# Mutating a helical minibinder against a Frankia MftR protein

The starting design was an 89-residue minibinder that laid its fourth helix across a largely hydrophobic, helical surface of its target, an MftR C-terminal domain-containing protein from Frankia.

Target sequence: MTGRGEHAGDVVAATLRAAELVGTARHMPPADLERTFFRIVRDLGEQCGLASEESGVQVAAMVMTLARFTAEILDEWSTEDPDAAETWLSDVVAGIVMEAERRRDADG

Starting design: SEEEEEISENVKEFLEAFADFVENSDDDDDDFFENEEPFEAIFSALSKFSPEEADQAFRILLKYLKKTGKFQFYLKHFFLLLVYEVFNL

In silico complex, binder last:
């Protein structure tokens, strides 16, 4: 995983992107969500060189499903405290970022 | 009996793989991207979902979470799966 090791900060970028996708899923109607996720995955697929449109659709469906599940569970959990959802998301992102930075420092 | 919804085989496969992932996950795991075997089973099942199957899986999972109260535990795992998928794009 030498190329991925060179992108050790990519876990941080992936985490921030995942949080953005969850936020999008929390606030966007389902029909708009599908279009938005197809666009996002198509752009990522062009960057990553996905071999086929079928692969891009499959990845978009997985990403959308995961983001949607996270968003809906988060909203259900935080029904009585709307700030709790944003706080949870911010806290989990901070935790992952801090852990990723500790590992980078230890390696380096 | 409750009005019964036929559970898709794809949804059953997902729920079983996710339960195994959750049961085998430890808070002590410092290298959570190193063991990809549980992720592969979950993603294989997810890749087969129709929109209707995603809705079914969510309803079943939410019913379980309301019954058990384990929202934050499952939220962490779903978020980590999402991070993993985004990381590997």
């Amino acid at each position: 995983m030498t190329g991925r090791g060179e992108h050790a900060g990519d876990v941080v970028a992936a985490t921030l992107r995942a949080a953005e996708l969850v936020g999008t899923a929390r606030h966007m109607p389902p029909a708009d969500l599908e279009r938005t996720f197809f666009r996002i995955v198509r752009d990522l697929g062009e960057q990553c060189g996905l071999a086929s449109e079928e692969s891009g659709v499959q990845v978009a469906a997985m990403v959308m499903t995961l983001a949607r599940f996270t968003a809906e569970i988060l909203d259900e959990w935080s029904t009585e405290d709307p700030d709790a959802a944003e706080t949870w998301l911010s806290d989990v992102v901070a935790g992952i970022v801090m852990e990723a930075e500790r590992r980078r420092d230890a390696d380096g | 009996s409750e009005e019964e919804e036929e559970i898709s085989e794809n949804v059953k496969e997902f729920l079983e793989a996710f339960a195994d992932f959750v049961e085998n996950s430890d808070d002590d795991d410092d290298d959570f991207f190193e063991n990809e075997e549980p992720f592969e089973a979950i993603f294989s099942a997810l890749s087969k979902f129709s929109p209707e199957e995603a809705d079914q899986a969510f309803r079943i999972l939410l019913k379980y979470l309301k019954k058990t109260g384990k929202f934050q535990f499952y939220l962490k795992h779903f978020f980590l799966l999402l991070v993993y998928e985004v990381f590997n794009l």

On that helix, binder Leu75, Phe79 and Leu82 nestled among nonpolar target side chains. The binder's third helix covered target Phe69 and Ile73, flanked by salt bridges to target Arg68 and Glu76, while its second helix rested on target Met62.

All structures and binding outcomes here were predicted by computer, not measured. Each variant was compared with the baseline, the best design up to that point.

## E36H, K76V and L89I

On this prediction, E36H, K76V and L89I together would make binding far weaker, so they were dropped. In the baseline, binder Leu89 lay against target Leu44 and Val59, while binder Glu36 and Lys76 only grazed the target. The variant could not be placed reliably, leaving no contacts to explain the loss.

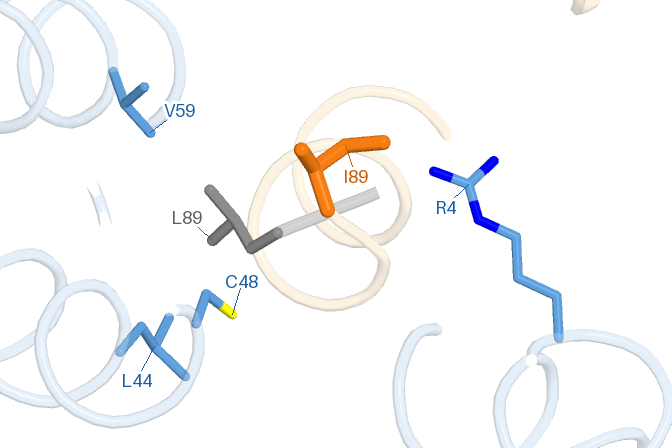
L89I is overlaid on the baseline pose, with the old side chain gray, the new one orange, and target Arg4, Leu44, Cys48 and Val59 blue. In every panel, a dashed line is a polar contact in that particular model; some don't hold up in repeat predictions, and the text doesn't count them.

## F58W and K76I

F58W with K76I made predicted binding much weaker, and neither was kept. Binder Phe58 had fitted against target Phe69, Glu72 and Ile73, and binder Lys76 had brushed target Trp88. Tryptophan may have been too bulky at position 58, but with two mutations and no dependable pose, that remained a guess.

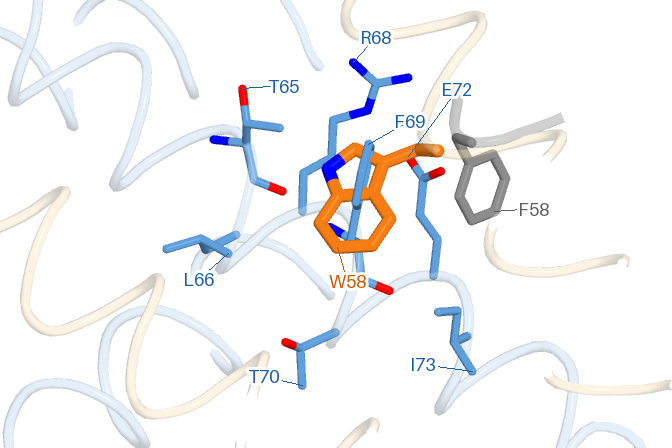
F58W is superimposed on the baseline pose near target Phe69, Glu72 and Ile73.

## L46F and L75D

Set against the baseline, the L46F and L75D variant was far inferior in modelled binding and was discarded. Binder Leu75 had been surrounded by target Thr70, Ile73, Leu74 and Trp88, whereas aspartate merely skimmed Trp88. Binder Phe46 retained target Met62 and Leu66 but lost Thr65. The pose also shifted, breaking contacts elsewhere. Burying a carboxylate among nonpolar groups is costly, which made L75D the likelier cause, although it was not tested alone.

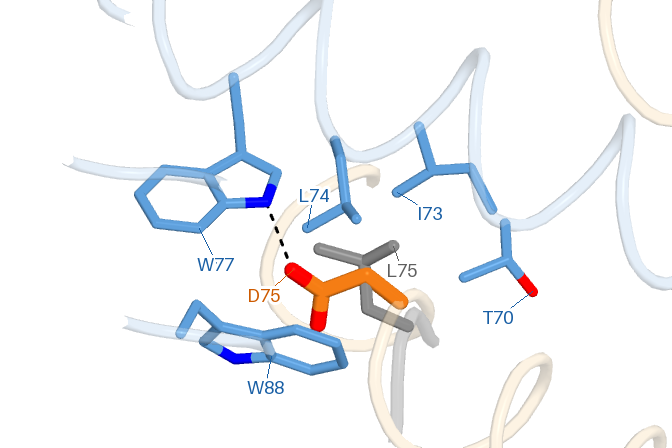
L75D is shown among target Thr70, Ile73, Leu74, Trp77 and Trp88.

## L82I and F87Y

The prediction was that L82I and F87Y would strengthen binding, and both entered the baseline. Binder Ile82 held on to target Ala18, Leu66 and Ala67 but gave up Val63. Binder Tyr87 stayed on target Asp10 and Val11 but left Ala14. Elsewhere, binder Phe43 and Phe78 gained target Leu66, and binder Glu85 reached target Val59. The benefit may have come from neighbours settling closer, though neither mutation could be credited separately.

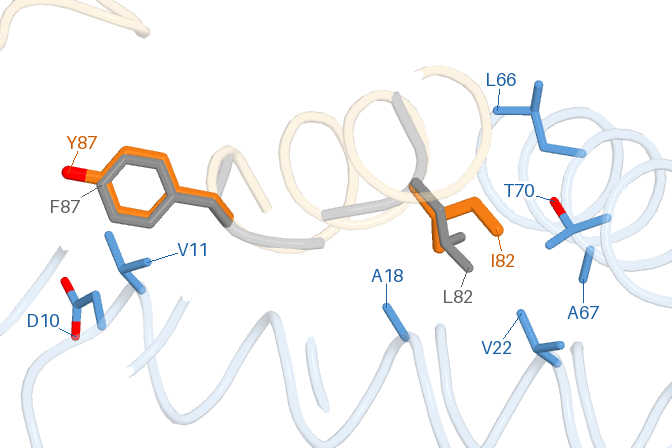
L82I and F87Y appear with target Asp10, Val11, Ala18, Leu66 and Ala67.

## F78L

F78L made computed binding stronger and was carried forward. Binder Phe78 had touched target Leu66, Phe69 and Ile73, while leucine kept only Phe69. A backbone hydrogen bond between binder Asp30 and target Arg103 also disappeared. The contacts therefore did not explain the gain; perhaps the smaller hydrophobic side chain relieved crowding.

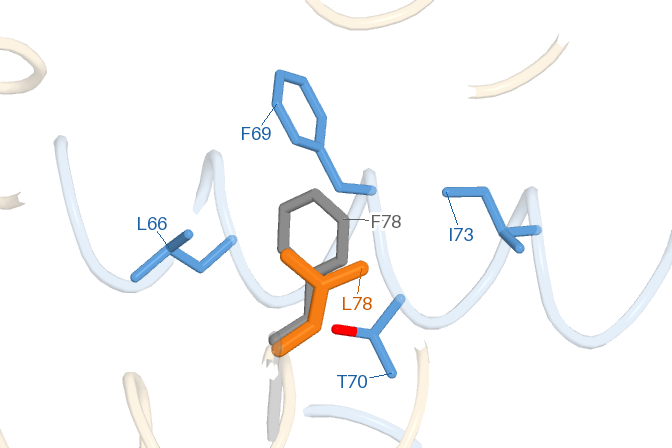
F78L is drawn beside target Leu66, Phe69, Thr70 and Ile73.

## F58Y and L78R

Compared with the baseline, the F58Y and L78R variant showed far poorer predicted binding and was set aside. Both binder positions kept their partners: target Phe69, Glu72 and Ile73 for Tyr58, and target Phe69 for Arg78. Chemistry offered a more plausible explanation, since a new charge or hydroxyl beside this hydrophobic patch could have lost water without adequate compensation.

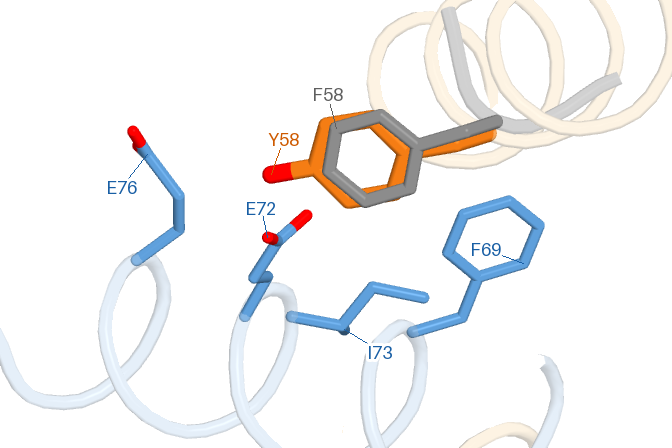
F58Y is shown with target Phe69, Glu72, Ile73 and Glu76.

## D29K, F32D and Y87W

As modelled, D29K, F32D and Y87W would leave binding about the same, so the baseline stood. In the binder's loop, Phe32 had leaned on target Ile96, Glu99 and Ala100, and aspartate instead formed a salt bridge with target Arg103, possibly an even trade. Binder Lys29 came just within reach of target Glu99, while binder Trp87 met the same target residues as tyrosine had.

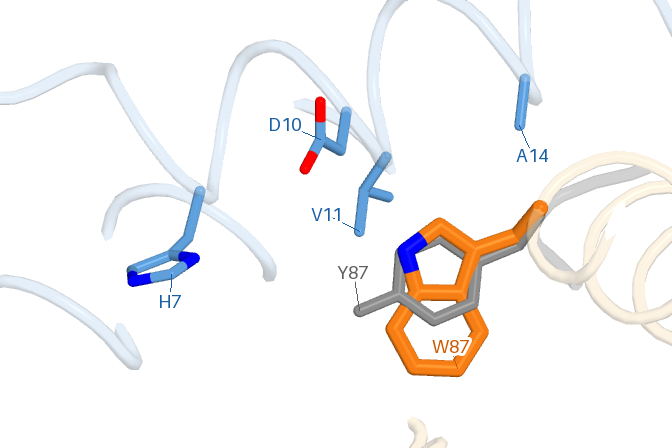
Y87W appears beside target His7, Asp10, Val11 and Ala14.

## D29E and Y87F

D29E with Y87F made no appreciable difference to predicted binding, and neither was retained. Binder position 29 had no lasting contact with either acidic side chain. Binder Phe87 added target His7 and Ala14 to Asp10 and Val11. Since restoring phenylalanine seemed to cost little, the result hinted that L82I had mattered more in the earlier pair.

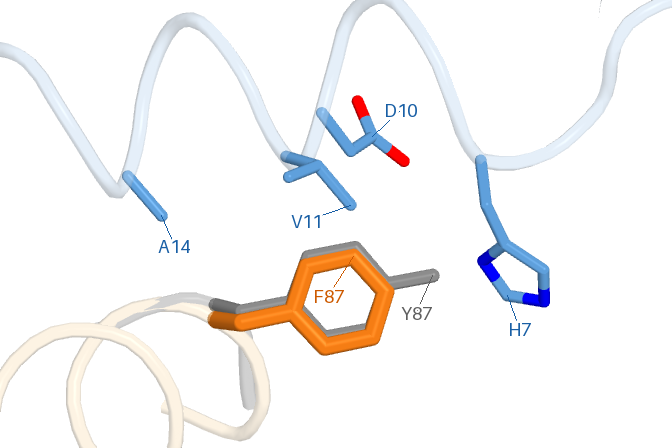
Y87F is drawn with target His7, Asp10, Val11 and Ala14.

## F43L

The F43L variant was essentially indistinguishable from the baseline in computed binding, so the baseline was unchanged. Binder Phe43 had pressed against target Met62 and Leu66, which leucine scarcely reached. Other contacts came and went, including a restored hydrogen bond between binder Asp30 and target Arg103. The aromatic ring appeared dispensable.

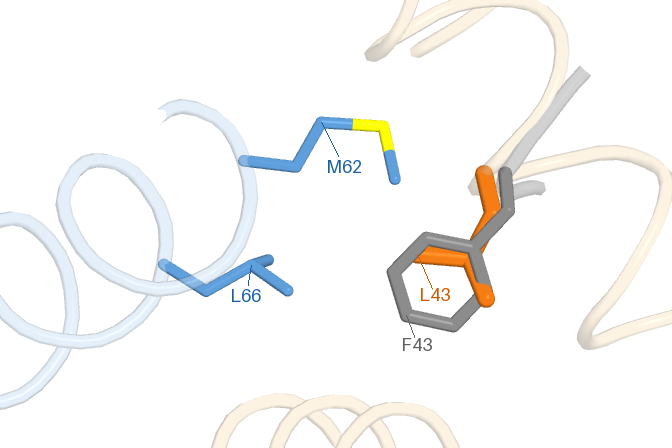
F43L is shown next to target Met62 and Leu66.

## F32P, F58L and L75I

On this prediction, F32P, F58L and L75I would hardly alter binding, and the variant was not adopted. Binder Pro32 surrendered phenylalanine's contacts and only grazed target Arg103, while binder Ile75 lost target Thr70. Binder Leu58 preserved its predecessor's partners, and binder Ala54 and Leu61 gained target Phe69. Gains and losses may have cancelled.

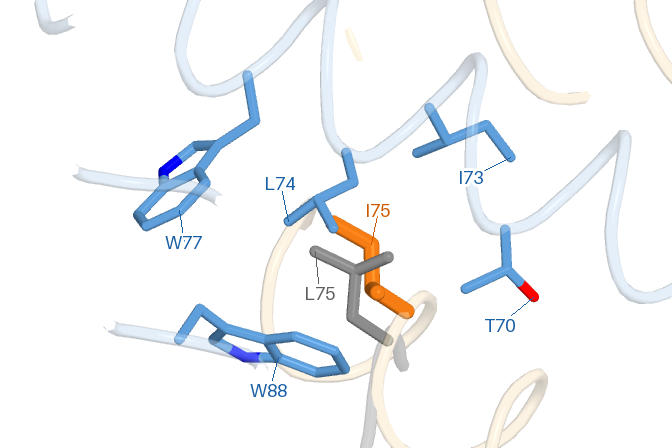
L75I appears among target Thr70, Ile73, Leu74, Trp77 and Trp88.

## K76R

K76R left expected binding much as it was and was not kept. Binder Lys76 had lightly touched target Trp88, and arginine brushed both Trp88 and Val92. Exchanging one long, positive side chain for another probably offered these nonpolar neighbours little that was new.

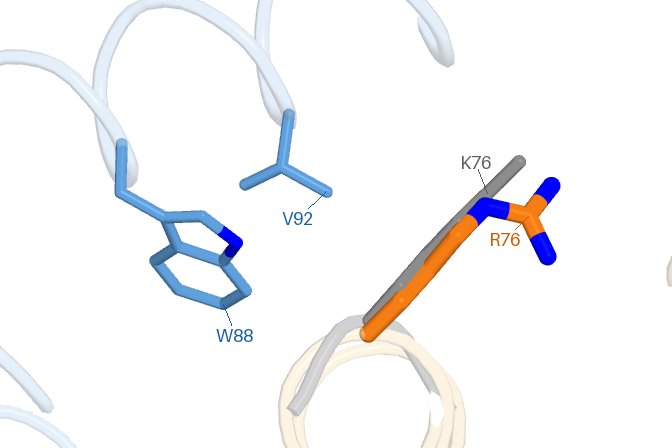
K76R is drawn near target Trp88 and Val92.

## F14L and I82V

Against the baseline, the F14L and I82V variant was inferior in predicted binding and was rejected. Binder Leu14 no longer reached target Phe69, and binder Val82 kept target Ala18 and Leu66 but lost Ala67. Either shortened side chain could have loosened the fit, and new contacts along the binder's fourth helix apparently did not compensate.

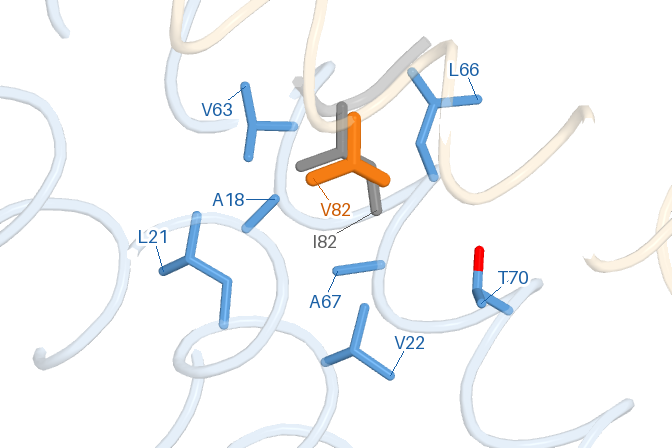
I82V is shown with target residues including Ala18, Leu66 and Ala67.

## F43L, F58L and K76L

Together, F43L, F58L and K76L were predicted to make binding stronger, and this variant became the baseline. Binder Leu43 eased away from target Met62 and Leu66, binder Leu58 kept target Phe69, Glu72 and Ile73, and binder Leu76 skimmed target Trp88 and Val92. Binder Ala54 and Leu62 gained target Phe69 and Ile73, respectively, and the hydrogen bond from binder Asp30 returned.

F43L had been neutral alone, and F58L had belonged to a neutral combination. Removing the charge at position 76 was thus a plausible contributor, although the mutations may have worked only together.

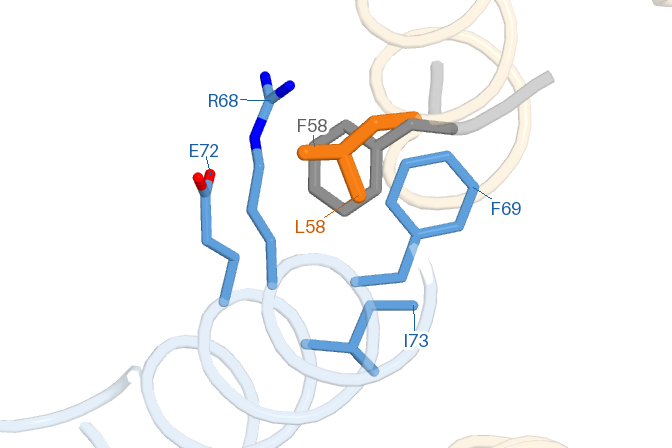
F58L appears beside target Arg68, Phe69, Glu72 and Ile73.

## L46M, F79H and L80I

L46M, F79H and L80I weakened modelled binding and were dropped. Binder Phe79 had filled a pocket lined by target Thr15, Ala18, Ala19, Val22, Leu89, Val92, Val93 and Ile96. The smaller, more polar histidine reached only Ala18, Ala19 and Val92. Binder Ile80 also lost target Ile96, whereas binder Met46 added target Thr65 and Phe69. Poorer filling of the pocket was the likeliest cause, though it was not isolated.

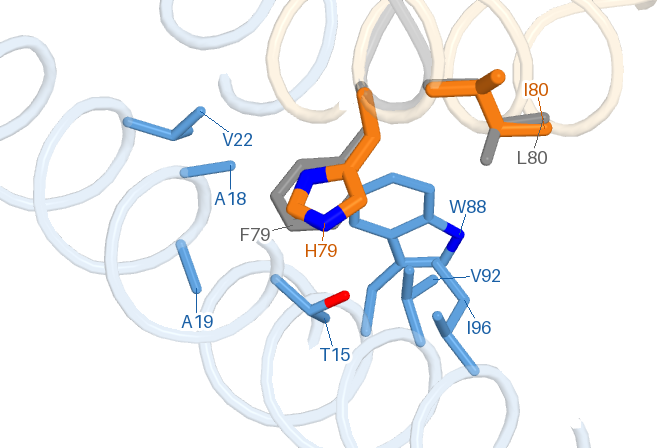
F79H and L80I are drawn with target Thr15, Ala18, Ala19, Val22, Trp88, Val92 and Ile96.

## A57L

Set beside the baseline, the A57L variant was far inferior in predicted binding and was discarded. Binder Ala57 had sat directly against target Phe69, and with leucine no trustworthy bound arrangement emerged. This single mutation suggested that the space accommodated a methyl group but not a large, branched side chain.

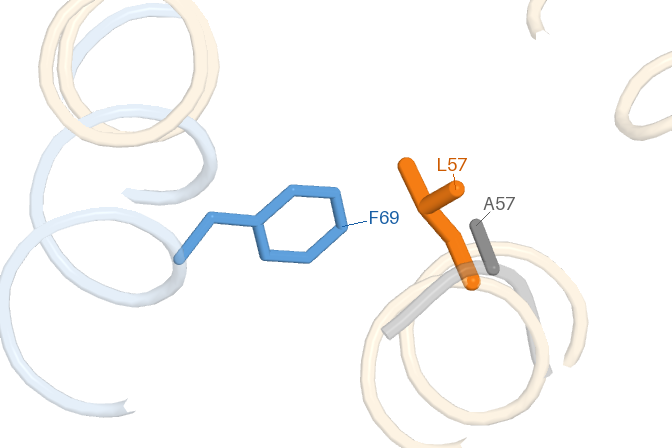
A57L is overlaid on the baseline pose next to target Phe69.

## E52S, F71Y and E85V

By this calculation, E52S, F71Y and E85V would leave binding roughly unchanged, so none was kept. Binder position 52 made no sustained contact before or after. Binder Tyr71 preserved the ring's contacts with target Ile73, Glu76 and Trp77, and binder Val85 added target Met62 to Val63. These sites seemed to tolerate the changes in polarity, at least in combination.

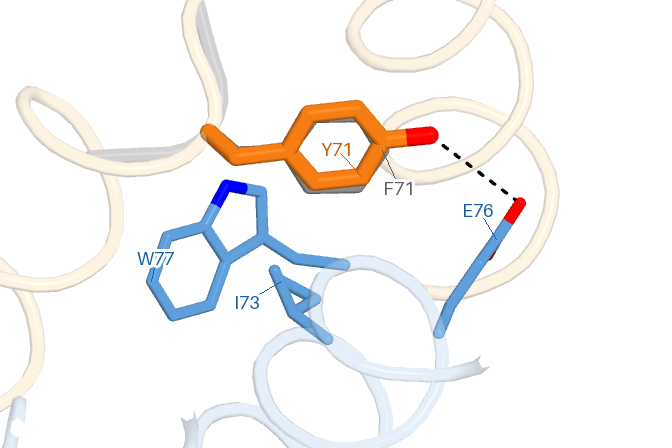
F71Y is shown against target Ile73, Glu76 and Trp77.

## The final design

The best design overall came from the F43L, F58L and K76L variant, which also carried L82I, F87Y and F78L. Its predicted binding was far better than that of the starting design, and its interface was modelled with confidence.

Final sequence: SEEEEEISENVKEFLEAFADFVENSDDDDDDFFENEEPFEAILSALSKFSPEEADQALRILLKYLKKTGKFQFYLLHLFLLIVYEVYNL

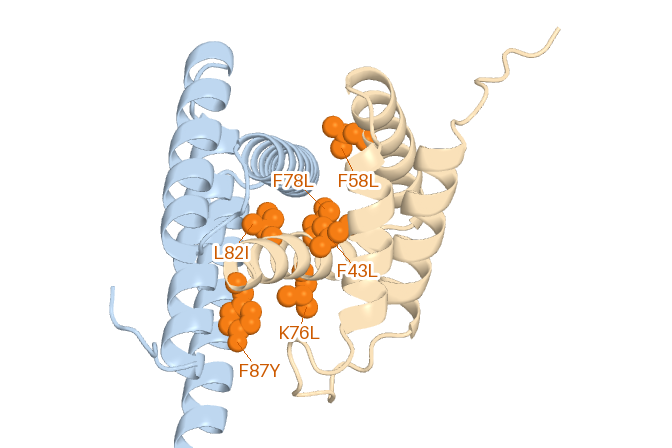
The whole final complex is shown with the target pale blue, the binder pale orange, and side chains that differ from the start as orange spheres.

## What this target wants from a binder

The predictions favored a hydrophobic fourth helix on the binder, with Phe79 filling the pocket between target Ala18 and Val92, a nonpolar residue such as Leu75 beside target Leu74 and Trp88, and Ile82 against target Leu66 and Ala67. Around target Phe69 and Ile73, they favored modest bulk on the binder: alanine at 57, leucine over phenylalanine at 78 and, in combination with leucines at 43 and 76, leucine at 58. Binder Phe14 also met target Phe69. At the margins, binder Asp31, Asp55 and Lys66 formed salt bridges with target Arg103, Arg68 and Glu76, respectively, though their value was untested. Binder position 87 appeared to accept phenylalanine, tyrosine or tryptophan.

The clearest thing to avoid was leucine's bulk at binder position 57. Variants with several mutations also argued, less directly, against charge at 75 or 78, histidine at 79, larger aromatics at 58, and shortening 14 and 82 together. Overall, the predictions favored nonpolar side chains sized to fit the centre of the interface, with charges kept to its rim.